# Nanobody variants against the Pathogenicity locus protein

The target is a protein annotated as Pathogenicity locus, or possibly one domain of it.

Target sequence: MQQRTALPFPPPSRYIPPMSKTESIRNLKRIPGVGPSLSEDLYRLGFTSVSALADQDPQAMYDRLMELEGCHVDRCVLYVFRCAVYFASETQHDPARLKWWNWKDQS

Its binding site combines a proline-rich loop with a helical surface where hydrophobic side chains lie among charged ones.

Starting nanobody: QWQLVESGGGLVQAGGSLRLSCTASGFDLDYYLGGWYRQTAGNEREWVAFINFFNVTYYADSVKGRFTISRDNAKNTVYLQMNSLKPEDTAVYYCATWEPGDPYEPSWGQGTPVTVSS

The predicted pose of the binder on its target:
């Protein structure tokens, strides 16, 4: 093992996206129905805060997550994403609409 | 070979514009997050802009309203449109990409220098 000079850049932690992952995860967990797993998924999709979800398309988020996972993702995640986008898009919230199970498909 | 190649830098007068490009070869940017950083001599690399899979964009306060990040996945390219340039924007600009599962290990280009004269 030889003189591997460090890359000309600082250690990898200095090149992390401008938001601390820990702080982003903490912020995202404020969304109803978003715990450690879904906050990690939202972060992997490149959402670093609740405000970044405003006016986003929950279906597109769900479809992309399935592409990243390479397999089916429980449809309840789509319902949580619908609730999450609502939560992020409005300044005042109807308590009933903060319950992610109320965002299931309507027949 | 995974490579990121920046281009579009140069010398420009204050108030001018430049468009930087970052083209990936060897991998598909559609599956990566994109960003731009800049660095002046003797200083740490400073974050400038970031774009996610859904074209949600984030900017450092110092460039908001003047810079625009975008991507064109068909050309495997991330762009930084820099308008209303100021002398303090003088730096070497670096493209960075992150794999979604490992946002701590970016791929970097070699940088493209930008000089803004007063």
């Amino acid at each position: 093992m030889q003189q591997r000079t460090a890359l000309p850049f600082p250690p990898p932690s200095r090149y992390i996206p401008p938001m601390s992952k820990t702080e982003s995860i903490r912020n995202l967990k404020r969304i109803p129905g978003v715990g450690p797993s879904l906050s990690e998924d939202l972060y992997r999709l490149g959402f670093t805060s609740v405000s970044a979800l405003a006016d986003q398309d929950p279906q597109a988020m769900y479809d992309r997550l399935m592409e990243l996972e390479g397999c089916h993702v429980d449809r309840c995640v789509l319902y949580v994403f619908r609730c999450a986008v609502y939560f992020a898009s409005e300044t005042q919230h109807d308590p009933a609409r903060l319950k992610w199970w109320n965002w299931k498909d309507q027949s | 070979q995974w490579q990121l190649v920046e281009s579009g830098g140069g010398l420009v007068q204050a108030g001018g514009s430049l468009r930087l490009s970052c083209t990936a070869s060897g991998f598909d940017l559609d599956y990566y997050l994109g960003g731009w950083y800049r660095q002046t001599a003797g200083n740490e690399r400073e974050w400038v802009a970031f774009i996610n899979f859904f074209n949600v964009t984030y900017y450092a306060d110092s460039v908001k309203g003047r810079f625009t990040i975008s991507r064109d996945n068909a050309k495997n390219t991330v762009y930084l449109q820099m308008n209303s340039l100021k002398p303090e924007d003088t730096a070497v600009y670096y493209c960075a990409t992150w794999e979604p599962g490992d946002p701590y290990e970016p791929s970097w280009g070699q940088g493209t220098p930008v000089t803004v004269s007063s």

Numbering runs sequentially along each chain and follows no antibody scheme. All structures and effects on binding are computed, so they are plausible estimates rather than measurements. Each round mutates the parent sequence, the best nanobody so far.

## Round 1: F53→N

F53, in CDR2, rests against target L45, R64 and L68. With asparagine here, predicted affinity falls sharply. The variant has no reliable pose, probably because a small polar amide cannot cover the two leucines as a ring does.

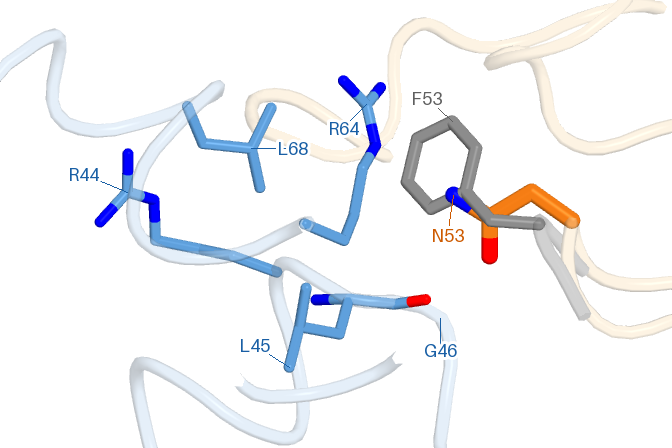
F53→N near target L45, R64 and L68, with the old side chain gray, the new one orange and target residues blue. Throughout, dashed lines are the polar contacts of just the one model drawn; the text goes by what most predictions agree on, which may be fewer bonds.

## Round 2: P103→I

P103, in CDR3, only grazes target I16 and Y43. The isoleucine variant is less likely to bind, by the model, and its placement is uncertain. Such light contacts explain little, though proline may help hold the loop in shape.

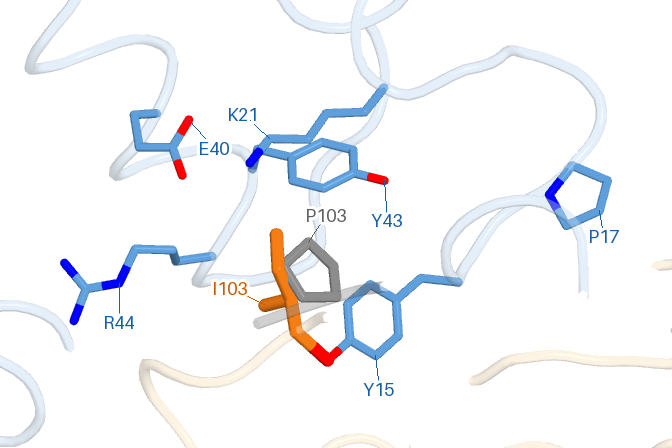
P103→I with target Y15, P17, Y43 and R44.

## Round 3: Y31→Q/V56→H/Y104→F

Y31 in CDR1 brushes target R64, V56 in CDR2 lies against target Q56, and Y104 in CDR3 skims target P12 and K21. Predicted affinity falls steeply, and no dependable complex emerges. Valine has the firmest contact to lose, but the three effects cannot be separated.

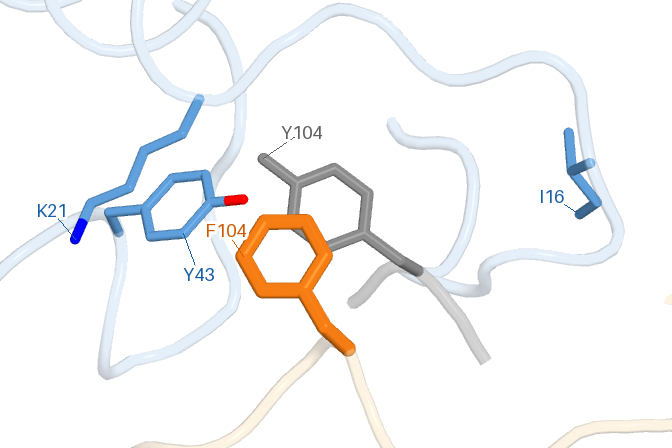
Y104→F with target I16, K21 and Y43.

## Round 4: F53→W

Tryptophan enlarges the CDR2 ring that covers target L45, R64 and L68. Predicted affinity falls, though less than with asparagine. The pose is unresolved, but the comparison suggests that aromatic character helps and that indole fits less well than a single ring.

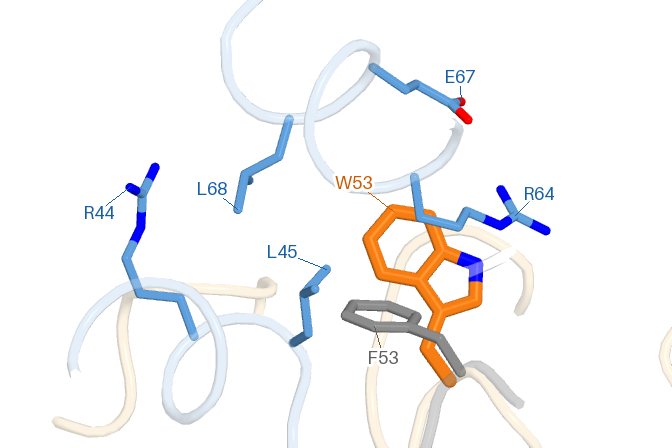
F53→W beside target L45, R64, E67 and L68.

## Round 5: Y58→H/G101→D/Y104→D

Y58 in CDR2 hydrogen-bonds to the target backbone at G46 and T48 and leans on T48 and A52. In CDR3, G101 lightly touches target R44, as Y104 does target P12 and K21. Predicted affinity rises, and this variant becomes the parent sequence.

H58 now meets target P18 and hydrogen-bonds to T48. D101 lies against target R44 and forms a salt bridge with it, while D104 grazes target R14. The pose shifts, bringing framework W108 onto target P10, while binder Y37 loses its bond to the target Y15 backbone and binder F53 leaves target L68. The new charge pair is a plausible contributor, although no mutation is tested alone.

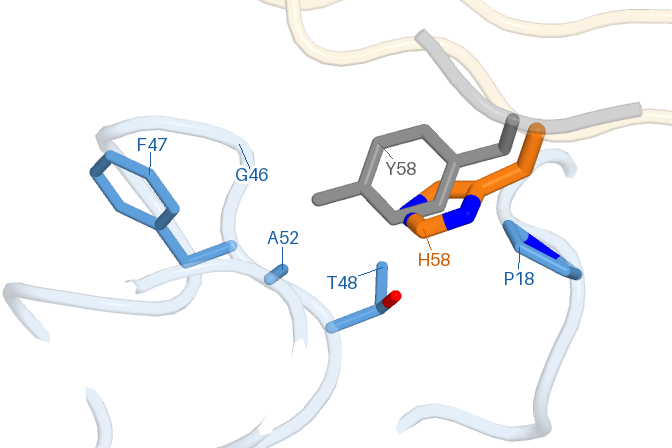
Y58→H among target P18, G46, T48 and A52.

## Round 6: N52→L

N52, in CDR2, sits against target G46 and hydrogen-bonds to its backbone. By the model, leucine makes the nanobody far less likely to bind. No clear pose results. Leucine is similar in size but has no polar side-chain group, so the lost bond is a likely cause.

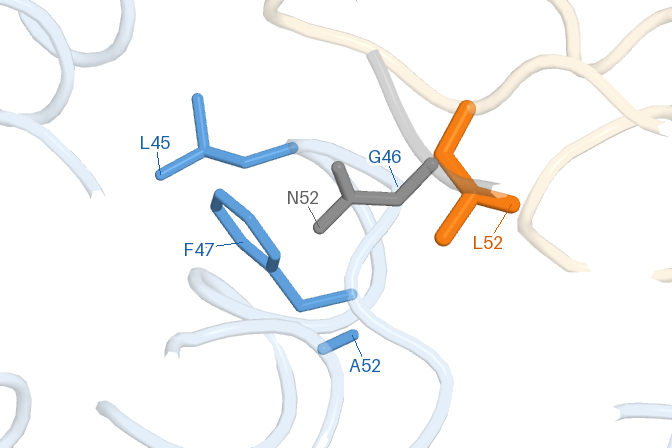
N52→L next to target L45, G46 and F47.

## Round 7: N52→S/A96→L/D101→N

N52 bonds to the target G46 backbone, A96 in CDR3 has no steady target contact, and D101 pairs with target R44. Predicted affinity falls a long way, leaving no trustworthy placement. Serine may be too short for the bond, asparagine lacks the charge for a salt bridge, and leucine could crowd the loop's base. Any of these could contribute.

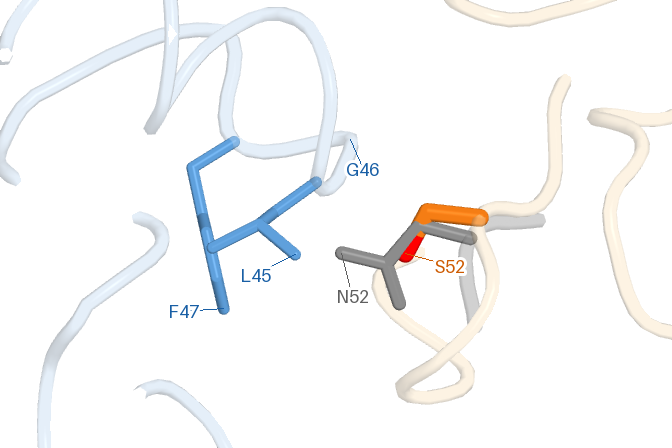
N52→S with target L45, G46 and F47.

## Round 8: E105→N

E105, in CDR3, makes no lasting contact with the target. Predicted affinity is about unchanged, and the parent sequence stays. N105 also finds no partner. In a shifted pose, binder Y37 meets target P12 and binder D104 forms a salt bridge with target R14, while binder W108 leaves target P10. These changes may offset each other.

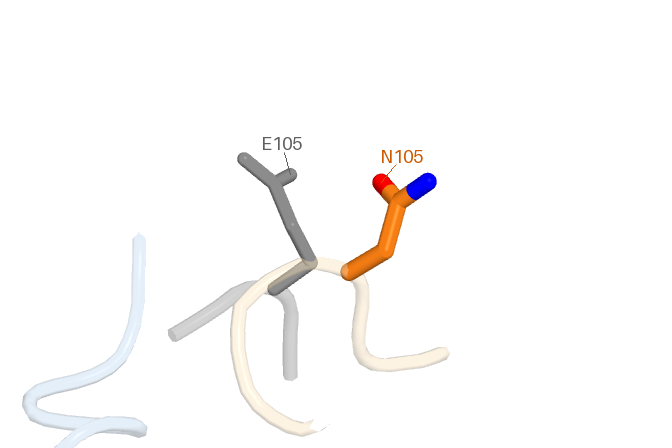
E105→N, with no target residue close enough to draw.

## Round 9: P100→W

P100, in CDR3, lies against target R44 and L68. The tryptophan variant is more likely to bind, by the model, and is carried forward as the parent sequence.

W100 keeps both contacts, extends to target L45, L65 and E69, and hydrogen-bonds through its backbone to R44. The broad indole probably covers hydrophobic surface that proline cannot reach. As the pose adjusts, binder F53 regains target L68 and binder D104 forms a salt bridge with target K21. In exchange, binder H58 loses its bond to target T48, binder W108 leaves target P10, and binder D30 approaches the like-charged target E67.

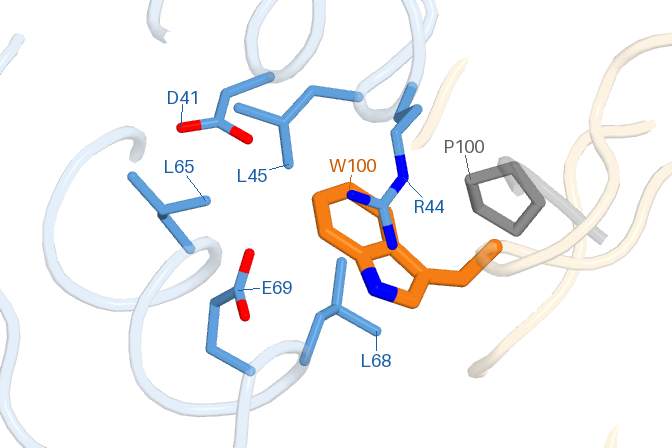
P100→W among target R44, L45, L65, L68 and E69.

## Round 10: E105→N

This mutation recurs with W100 in place, and E105 still has no steady partner. Predicted affinity holds roughly level, so glutamate stays. N105 only brushes target R14, consistent with a position that contributes little.

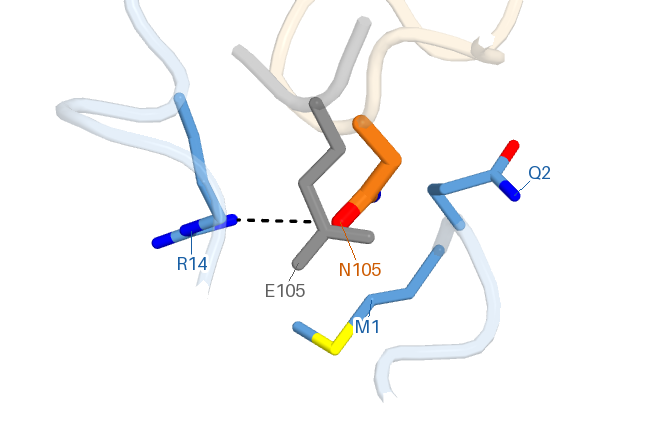
E105→N with target M1, Q2 and R14.

## Round 11: F50→S/F53→V/V56→W

All three positions are in CDR2. F50 contacts target P17 and G46, F53 covers target L45, R64 and L68, and V56 meets target Q56. The model rates this variant much less likely to bind and cannot place it reliably. Removing two rings probably strips away packing, and tryptophan may add crowding, but their shares are unknown.

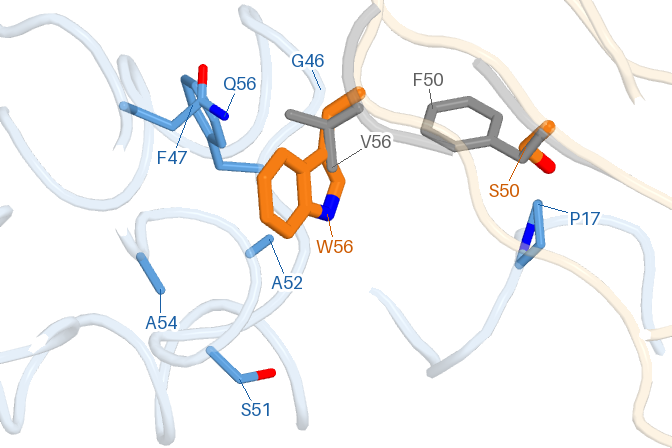
V56→W and F50→S, laid onto the parent sequence's pose, with target P17, G46 and Q56.

## Round 12: N52→F

Phenylalanine replaces the CDR2 amide that bonds to the target G46 backbone. Predicted affinity falls heavily, with no settled pose. As with leucine, a nonpolar side chain seems a poor match for this exposed backbone.

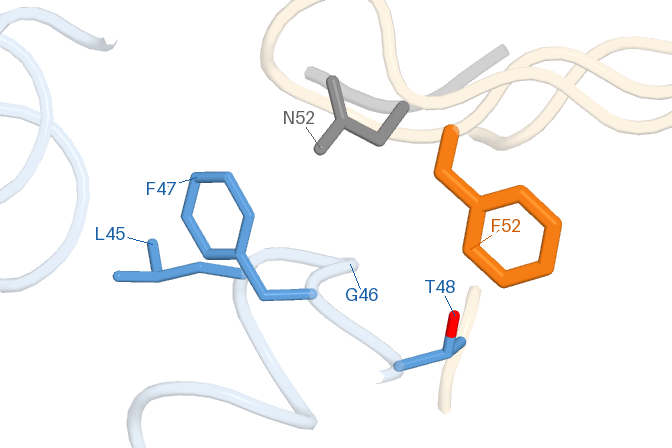
N52→F beside target G46, F47 and T48.

## Round 13: W100→R/D104→Y/P106→F

In CDR3, W100 spans target R44, L45, L65, L68 and E69, D104 pairs with target K21, and P106 has no steady contact. There is a large fall in predicted affinity, and the binding geometry is uncertain. Arginine would put positive charge near target R44 and the leucines, though the lost salt bridge or an altered loop could also be responsible.

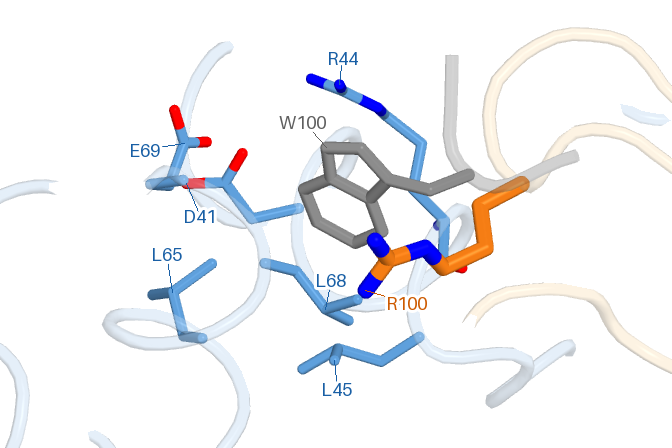
W100→R, laid onto the parent sequence's pose, with target R44, L45, L65 and L68.

## Round 14: H58→T

H58 now only skims target P18, T48 and A52. With threonine the nanobody is about as likely to bind, by the model, and histidine is kept. T58 lightly touches target P17 and P18, suggesting that this edge of CDR2 matters little in the current pose.

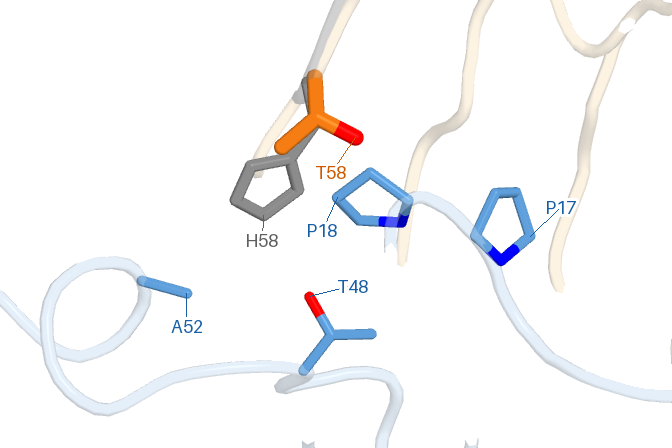
H58→T near target P17, P18, T48 and A52.

## Round 15: L33→V/F54→H/P106→L

L33 in CDR1 rests on target G46, and F54 in CDR2 nestles among target L45, F47, A60, M61 and R64. P106 has no regular partner. Predicted affinity falls sharply, without a convincing pose. Histidine may be too polar for that largely hydrophobic pocket, although the other two mutations cannot be excluded.

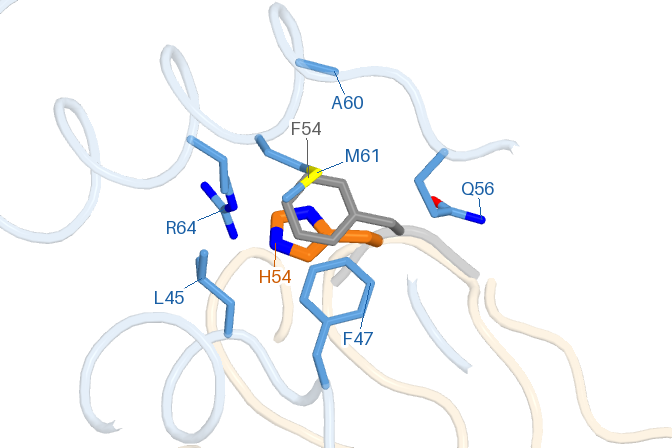
F54→H, overlaid on the parent sequence's pose, with target L45, F47, A60, M61 and R64.

## Round 16: D30→R/L33→F/D101→G

D30 in CDR1 holds target R64 through a salt bridge and a backbone hydrogen bond, and lies near target E67. L33 contacts target G46, and D101 pairs with target R44. Binding becomes far less likely, by the model, and no pose is well defined. Losing both acidic partners of the target arginines may be costly, as may the added bulk at position 33.

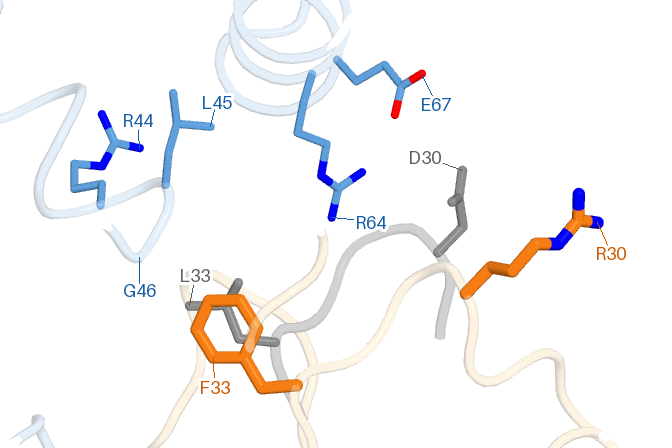
L33→F and D30→R with target R44, G46, R64 and E67.

## Round 17: F53→Y

Tyrosine adds a hydroxyl to the ring lying on target L45, R64 and L68. Predicted affinity rises, and Y53 joins the parent sequence. It touches the same three residues, so its contacts do not explain the gain. Possibly it preserves the single-ring fit while offering a polar tip to solvent.

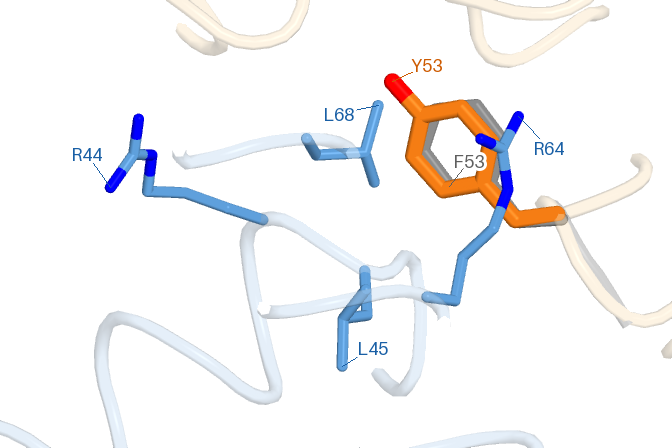
F53→Y beside target R44, L45, R64 and L68.

## Round 18: F54→K

F54 occupies the pocket formed by target L45, F47, A60, M61 and R64. With lysine, predicted affinity falls steeply, and the complex has no reliable arrangement. Burying a positive charge among hydrophobic residues and beside an arginine is probably unfavorable.

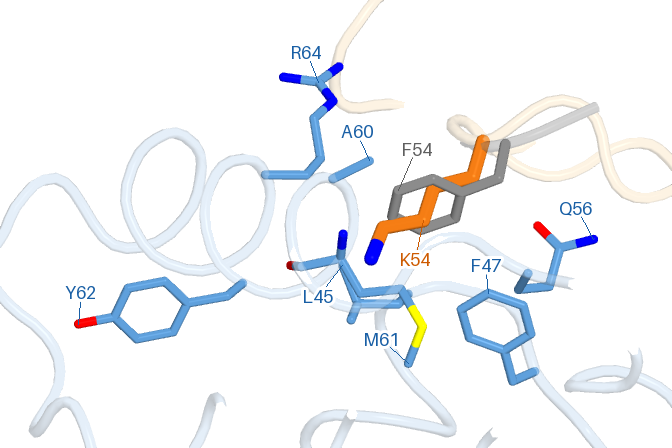
F54→K, overlaid on the parent sequence's pose, with target L45, F47, M61 and R64.

## What this target wants from a binder

The best design comes from round 17 and carries F53→Y/Y58→H/P100→W/G101→D/Y104→D. Its predicted affinity is far above that of the start, and its interface is modelled with confidence.

Final nanobody: QWQLVESGGGLVQAGGSLRLSCTASGFDLDYYLGGWYRQTAGNEREWVAFINYFNVTHYADSVKGRFTISRDNAKNTVYLQMNSLKPEDTAVYYCATWEWDDPDEPSWGQGTPVTVSS

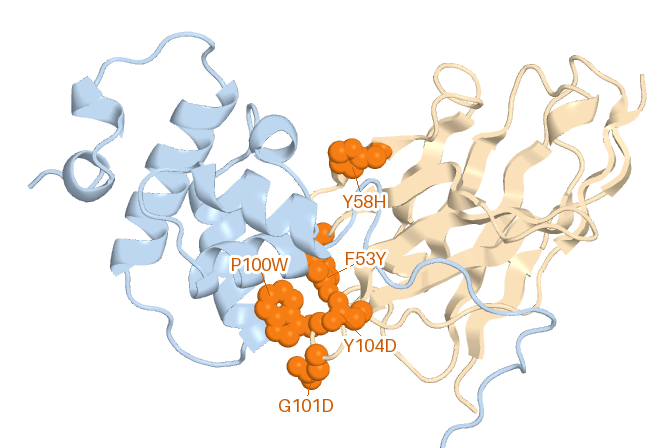
The final complex, with the target pale blue, the nanobody pale orange and side chains that differ from the start as orange spheres.

The predictions favor three aromatic side chains around target L45: phenylalanine at binder position 54 in the pocket by target F47 and M61, tyrosine at 53 against target R64 and L68, and tryptophan at 100 reaching target L65. They also favor asparagine at binder position 52, bonded to the target G46 backbone.

Around this core, the best design pairs binder D30, D101 and D104 with target R64, R44 and K21, respectively, while binder L33 and F50 cover target I16 and G46. Support for these five is less direct, since each changes only alongside other mutations. Binder positions 58 and 105 tolerate the single replacements tried.

By the model, the things to avoid in the binder are hydrophobic residues at 52, a small or oversized side chain at 53, positive charge and probably polarity at 54, and isoleucine in place of P103.